A glutamate on a β-strand of a bacterial N-acetyltransferase marked the site studied here, lying beside a helical surface rich in methionine and aromatic residues. The binder was a nanobody (VHH). All structures and binding effects came from a structure prediction model and are best read as plausible estimates, since none was measured.

Target sequence: MIRVVQKTDITKVADIWLDTNIKAHNFISAQYWESNYEMVKEMLLQAEVYVCESNGEIQGFIGLNGDYIEGIFVCDRLQSQGIGKLLLDFVKESRTQLSLNVYQKNTRAIHFYQREGFEIQNEGLDEATGEKDYVMTWR

Starting nanobody: QLQLVESGGGLVQAGGSLRLSCTASGSALVMGWFRQGPGKEREFVAVINLNNGNTYYVDSVKGRFTISRDNAKNTLYLQMNSLKSEDTAVYYCAASHSLLFLASYWGKGTRVTVSS

Folding the sequences together gives this model.
Amino acid sequence: MIRVVQKTDITKVADIWLDTNIKAHNFISAQYWESNYEMVKEMLLQAEVYVCESNGEIQGFIGLNGDYIEGIFVCDRLQSQGIGKLLLDFVKESRTQLSLNVYQKNTRAIHFYQREGFEIQNEGLDEATGEKDYVMTWR
Amino acid sequence: QLQLVESGGGLVQAGGSLRLSCTASGSALVMGWFRQGPGKEREFVAVINLNNGNTYYVDSVKGRFTISRDNAKNTLYLQMNSLKSEDTAVYYCAASHSLLFLASYWGKGTRVTVSS
Repeated sequence: MIRVVQKTDITKVADIWLDTNIKAHNFISAQYWESNYEMVKEMLLQAEVYVCESNGEIQGFIGLNGDYIEGIFVCDRLQSQGIGKLLLDFVKESRTQLSLNVYQKNTRAIHFYQREGFEIQNEGLDEATGEKDYVMTWR
Repeated sequence: QLQLVESGGGLVQAGGSLRLSCTASGSALVMGWFRQGPGKEREFVAVINLNNGNTYYVDSVKGRFTISRDNAKNTLYLQMNSLKSEDTAVYYCAASHSLLFLASYWGKGTRVTVSS
């Protein structure tokens, strides 16, 4: 079931954010993500967030700001079960276009977004980490 | 690279007021204030989402501190009223281009000392 996030979910959602970023981005130190955890937890209260929940368990979430995807985050043990696609398809129903940033070294995420109809538009540099990224768009 | 420069820190008596400023060299989606007291970890104080204007505060400062922005000057403010000794800290301005995809930028900080 996909639903709007509730305030009582925020700690679990932030934990998913932390765990998935550490595991997906081994080219960035875990300390980078850990040091930003409290800031992100506060930002989750202000983002448009939908969770995928089953049997009282939050399996993943998508965060948005307008037509910008802040990210899609799925619990590690539940990855490759189509949860990311479910979340993305849900938000596509109310949008005519979407955009996002993704690190170039995160090839799994790039492949997922390309499969879901996104195209690379631009390259850039994430100054905070020194890592190259892409801007990807869907229409 | 986004550059952030804080000013307005100083020595103030308890019960007094102070206004901090942070000038940004470019645009951001979200800006906020954090602080680090002696021997403590950096903690969240206040944040504003520049896209929709929503603000959030840590409970200990609600009703006393107000975050605001002057778009024409690209400047973030923190109005601090009814100051307490526990508000003594180095105050840091922070900014990001996204809510969850981090590109966080931090200023060097400005010191606030509240004397009893």

Residues were numbered sequentially along each chain, not by an antibody scheme. In the starting design, which served as the first lead, the backbone of binder Leu99 and Leu100 hydrogen-bonded to that glutamate, Glu70. Leu99 also rested against target Met43, Ala47 and Asn65, Leu100 against target Leu44 and Phe73, and binder Leu102 against target Trp33. Binder Val30, Phe34, Phe44, Val47 and Tyr56 covered the target helix from Met39 to Gln46, while binder Gln1 and Tyr105 hydrogen-bonded to Glu127 in a target loop.

Candidate 1, Leu29Lys/Ser98Arg, left predicted binding essentially unchanged. Both original residues had only grazed the target. Lys29 now lay against target Asn65, and Arg98 hydrogen-bonded to target Tyr68, touched target Asn101 and formed a salt bridge with target Asp133. Binder Leu99, however, lost its packing against target Met43. That loss, or the cost of desolvating charged groups, may have offset the gains, and the pair was not kept.

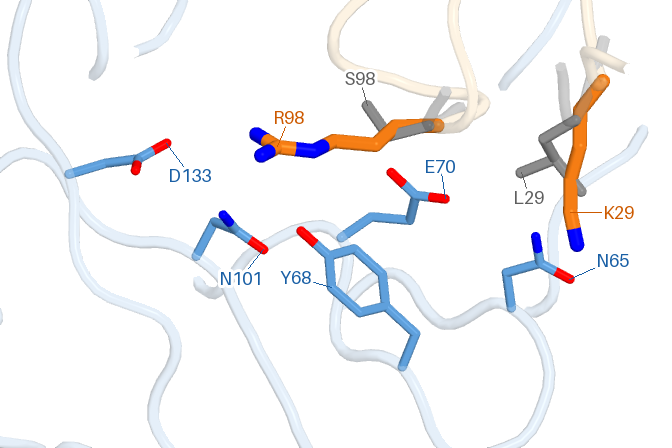
Leu29Lys/Ser98Arg, with old side chains in gray, new ones in orange, and target Asn65, Tyr68, Glu70, Asn101 and Asp133 in blue. Only one of the repeated predictions is pictured each time, with dashes for its possible hydrogen bonds; a bond that most other predictions lack is treated as absent in the text.

Candidate 2, Asn49Thr/Ser96Leu, reduced predicted binding. Asn49 had made marginal contact with target Gln46, and Ser96 had no consistent target partner. The variant could not be placed reliably on the target, so no contacts were available to explain the loss.

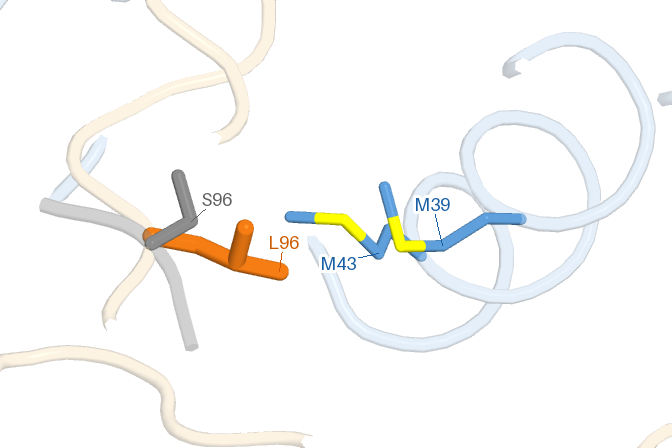
Ser96Leu, shown with target Met39 and Met43.

With Asn49Tyr/Asn54Asp, candidate 3, predicted binding was also reduced. Both asparagines had sat at the fringe of target Gln46, and again no dependable complex emerged. Removal of Asn49 was common to this candidate and the previous one, making it a possible but unproven cause.

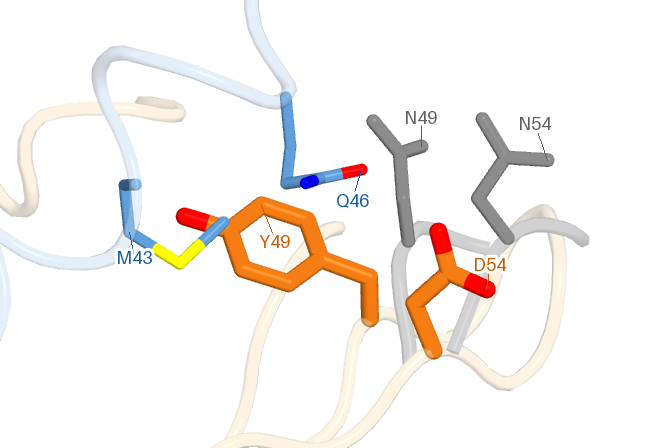
Asn49Tyr/Asn54Asp beside target Met43 and Gln46.

Candidate 4 carried Ser104Thr, and predicted binding stayed about the same. Where serine had brushed target Asn36 and Ala128, threonine made a main-chain hydrogen bond with the Ala128 backbone. Neither that bond nor the added methyl group brought an evident benefit, and serine was retained.

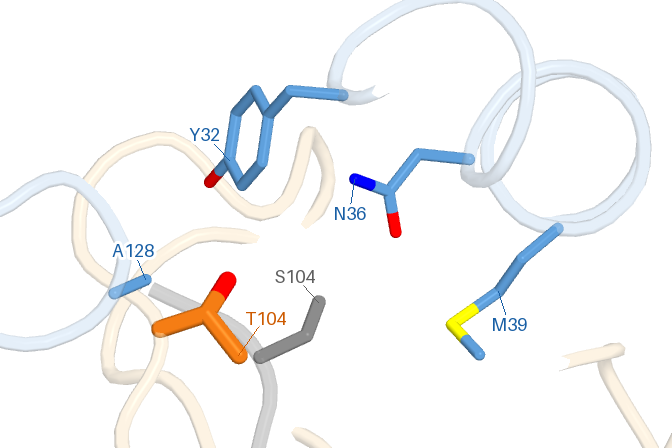
Ser104Thr among target Tyr32, Asn36, Met39 and Ala128.

Tyr56Asn/Leu99Tyr, candidate 5, made no appreciable difference to predicted binding. Position 56 traded packing against target Gln46 for a hydrogen bond to target Glu42. Tyr99 left the leucine's site around target Met43 and Ala47 for target Tyr68, Asn101, Tyr103 and Asp133. The nanobody shifted, and its Leu100 lost packing against target Leu44 and Glu70. One set of contacts had apparently replaced another of similar worth, and the current lead stood.

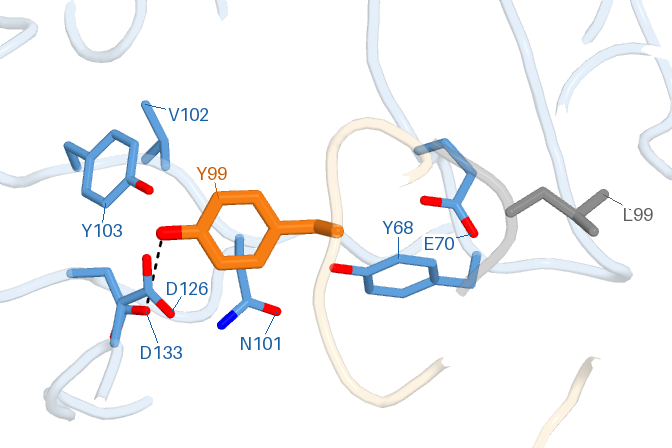
Leu99Tyr, with the old binder superposed on the new pose, near target Tyr68, Glu70, Asn101, Tyr103 and Asp133.

In candidate 6, Phe101Pro, predicted binding was unchanged. The phenylalanine had scarcely reached target Glu70, whereas proline met target Trp33, and binder Leu100 gained contact with target Val40. Tolerance of so different a residue suggested that the phenyl ring had contributed little. Proline was not adopted.

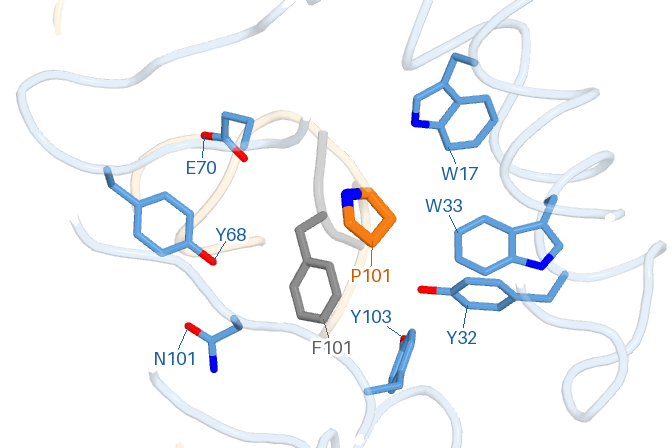
Phe101Pro with target residues including Trp17, Trp33, Tyr68 and Glu70.

Candidate 7, Leu29Trp/Ser98Ile, showed reduced predicted binding. Leu29 had lightly touched target Asn65, and Ser98 target Tyr68 and Glu70. Larger hydrophobic groups may have suited this polar patch less well than the flexible lysine and arginine of candidate 1, but the variant's placement was too uncertain to tell.

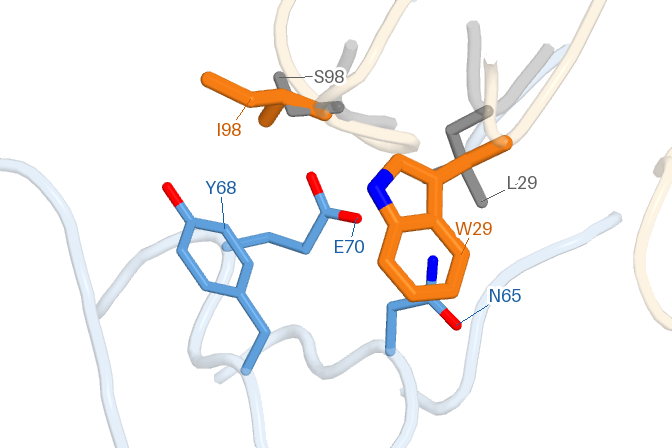
Leu29Trp/Ser98Ile next to target Asn65, Tyr68 and Glu70.

Phe101Asn/Ser104Asp, candidate 8, left predicted binding level with the current lead. Binder Asn101 remained at the edge of target Tyr68 and Glu70, while Asp104 replaced a loosely engaged serine with a negative charge close to target Asp126. The nanobody moved and picked up other contacts, including a hydrogen bond from its Asn49 to target Gln46. These may have balanced the charge repulsion, and the pair was set aside.

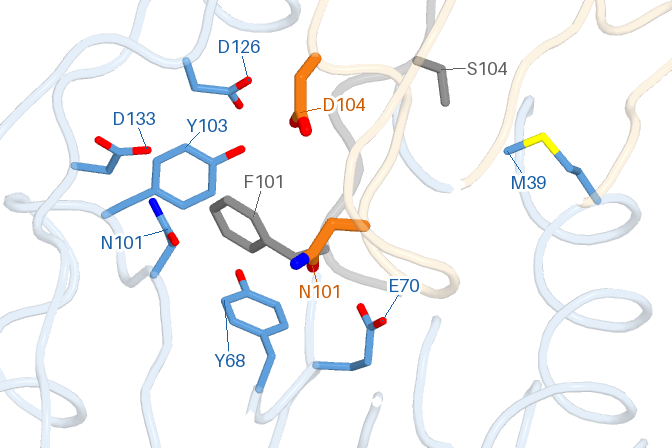
Phe101Asn/Ser104Asp with target residues including Tyr68, Glu70 and Asp126.

For candidate 9, Leu99Asp/Ser104Ala, predicted binding was reduced. No trustworthy bound arrangement was found. Ser104 had been peripheral, but Leu99 had nestled among target Met43, Ala47, Asn65 and Glu70. An aspartate there would presumably sacrifice nonpolar packing and repel the glutamate, although its effect was not separated from that of the alanine.

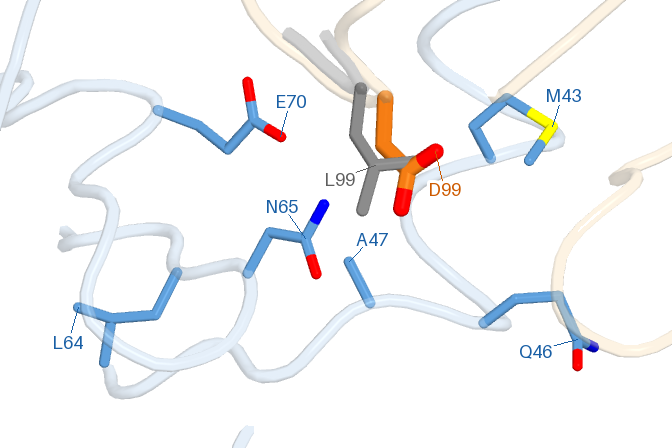
Leu99Asp amid target Met43, Gln46, Ala47, Leu64, Asn65 and Glu70.

Candidate 10, Ser98Gly, improved predicted binding and became the current lead. Like serine, glycine only skimmed target Tyr68 and Glu70, so local contacts did not explain the gain. Elsewhere, binder Gln1 acquired a hydrogen bond to the backbone of target Leu125. Glycine permits unusual backbone angles and may have helped the binder loop settle.

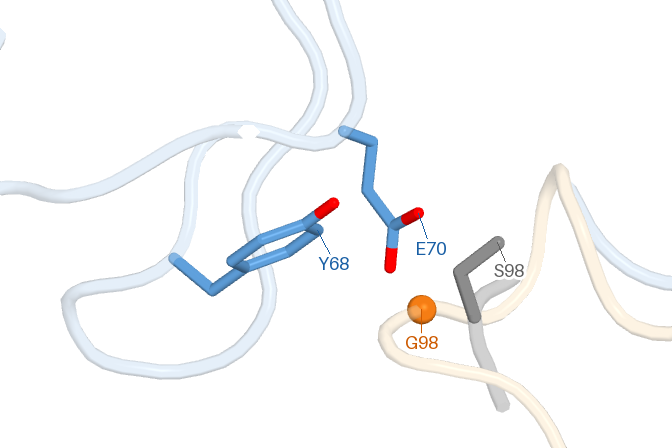
Ser98Gly alongside target Tyr68 and Glu70.

Candidate 11 added Phe101Asn/Ala103Met, and predicted binding was greatly improved. Unlike the loosely placed phenylalanine, binder Asn101 packed against target Glu70 and hydrogen-bonded to its backbone, a natural role for an amide beside a strand. Met103, like the alanine before it, hardly engaged the target, and binder Asn51 gained packing and a further hydrogen bond at target Asn65. The same asparagine at 101 had brought no gain in candidate 8, so Met103, Gly98 or the absence of Asp104 may have mattered. Both substitutions were carried forward.

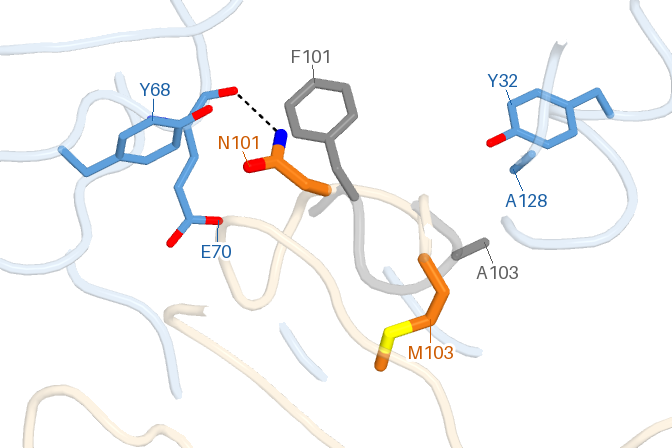
Phe101Asn/Ala103Met with target Tyr32, Tyr68, Glu70 and Ala128.

Val47Leu/Asn101Tyr, candidate 12, improved predicted binding further. The longer Leu47 packed against target Met39, which valine had only just reached in the current lead. Tyr101 gave up the asparagine's bond to the backbone of target Glu70, but bonded to that residue through its own main chain and lay against both it and target Tyr68. Fuller packing at either position could have accounted for the gain, and this variant became the current lead.

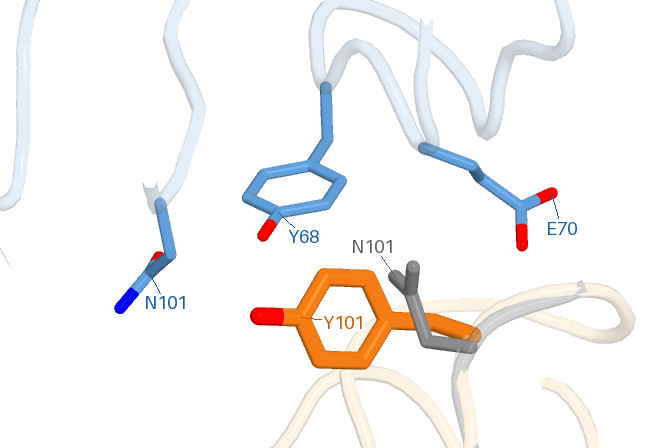
Asn101Tyr in the binder, facing target Tyr68, Glu70 and Asn101.

In candidate 13, Leu100Ile/Leu102Tyr, predicted binding was sharply reduced. Ile100 kept target Met43, Leu44 and Glu70, exchanged Ala47 for Val40, and added a main-chain bond to target Trp17. Tyr102 kept target Tyr32 and Trp33 but lost the leucine's packing against Trp17 and Asn36, reaching target Tyr103 and Asp126 instead. Despite the new hydrogen bonds, leucine's shape seemed to fit this largely nonpolar surface better at one or both positions.

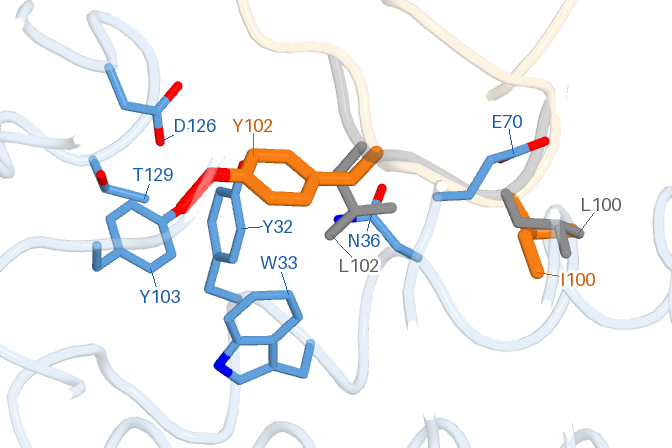
Leu100Ile/Leu102Tyr with target residues including Tyr32, Trp33, Glu70, Tyr103 and Asp126.

Candidate 14, Leu99Tyr/Tyr101Phe, also greatly reduced predicted binding. Tyr99 abandoned target Met43, Gln46, Ala47 and Glu70 for target residues 101 to 103. As the nanobody shifted, Phe101 left target Tyr68 for the patch around target Met43 and Leu44, which binder Leu100 vacated. Tyr99 had been tolerated in candidate 5, so the damage may have reflected its pairing with Phe101 or the disruption of a loop that now fitted better.

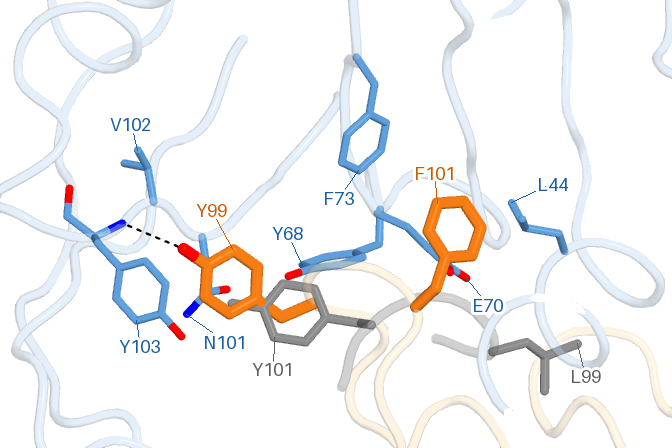
Leu99Tyr/Tyr101Phe with target residues including Leu44, Tyr68, Glu70, Phe73 and Tyr103.

Tyr101His alone, candidate 15, reduced predicted binding. Histidine still lay against target Tyr68 and Glu70 and formed hydrogen bonds to both, but binder His97 lost its main-chain bond to target Asn65. The comparison favored tyrosine, perhaps because its larger ring and main-chain bond to Glu70 supported the loop better.

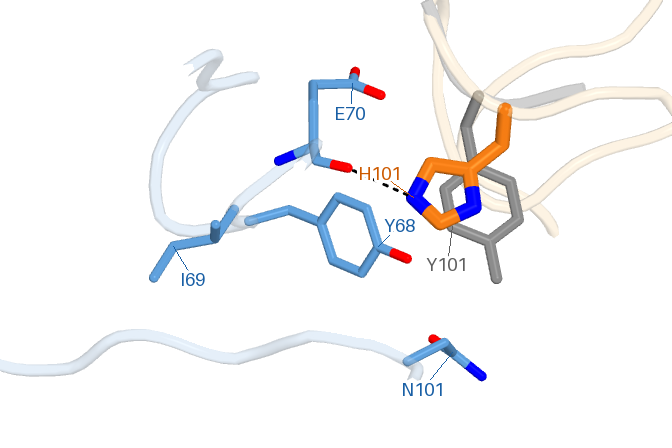
Tyr101His beside target Tyr68, Ile69, Glu70 and Asn101.

With Gly98Tyr/Tyr105Phe, candidate 16, predicted binding was strongly reduced. Gly98 had lain just within reach of target Asn65 and Glu70, and Tyr105 had leaned on target Glu127. Either a rigid ring in place of glycine or the missing hydroxyl at 105 could have been responsible, and without a credible model of the complex the cause remained open.

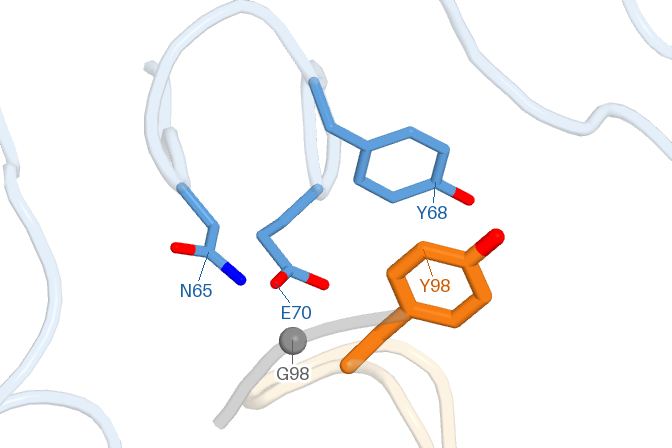
Gly98Tyr near target Asn65, Tyr68 and Glu70.

Candidate 17, Leu47Phe/Tyr105Ser, gave a large reduction in predicted binding. Phe47 contacted target Met43 and Gln46 instead of Met39, and the short Ser105 lost most of the contact with target Glu127. Some contacts formed elsewhere, but binder His97 and Tyr101 lost their main-chain bonds to target Asn65 and Glu70, respectively. This candidate and the previous one both implicated Tyr105, though neither isolated it.

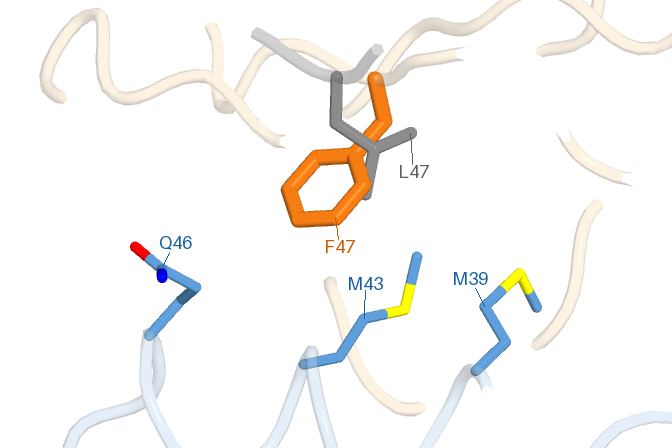
Leu47Phe with target Met39, Met43 and Gln46.

The best design overall was candidate 12, which differed from the start by Val47Leu/Ser98Gly/Phe101Tyr/Ala103Met. Its predicted binding was greatly improved over that of the starting nanobody, and its interface was modelled with confidence.

Final nanobody: QLQLVESGGGLVQAGGSLRLSCTASGSALVMGWFRQGPGKEREFVALINLNNGNTYYVDSVKGRFTISRDNAKNTLYLQMNSLKSEDTAVYYCAASHGLLYLMSYWGKGTRVTVSS

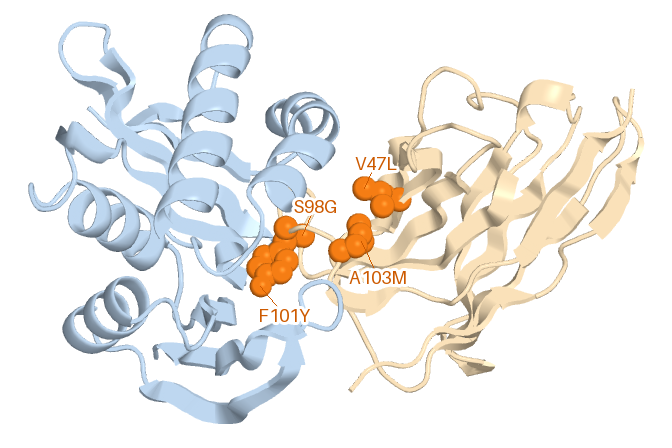
The whole final complex, with the target in pale blue, the binder in pale orange and side chains that differ from the start as orange spheres.

Taken together, the predictions favored a binder loop that presented the backbone of residues 99 to 101 to target Glu70, with leucines covering the neighboring nonpolar surface. Binder Leu99 and Leu100 lay over the patch formed by target Met43, Leu44 and Ala47, and binder Leu102 against target Trp17, Tyr32 and Trp33. Single substitutions in this loop supported glycine over serine at 98 and tyrosine over histidine at 101, beside target Tyr68. Binder Leu47, which joined Phe34 and Phe44 against target Met39, and the lightly engaged binder Met103 were supported only as members of pairs. At the polar margins, the favored design used Asn49, Asn51 and the His97 backbone to hydrogen-bond to target Asn65, and Gln1, Ser104 and Tyr105 to hold the target segment from Leu125 to Ala128.

The predictions argued against combinations that replaced binder Asn49 or Tyr105, reshaped Leu100 and Leu102, put aspartate at 99, or put isoleucine or tyrosine at 98, although each was tested only in a double substitution. Both variants with tyrosine at 99 shifted the binder without benefit. Additional hydrogen bonds or a salt bridge did not reliably improve predicted binding, and every predicted gain came with the loop's leucines preserved.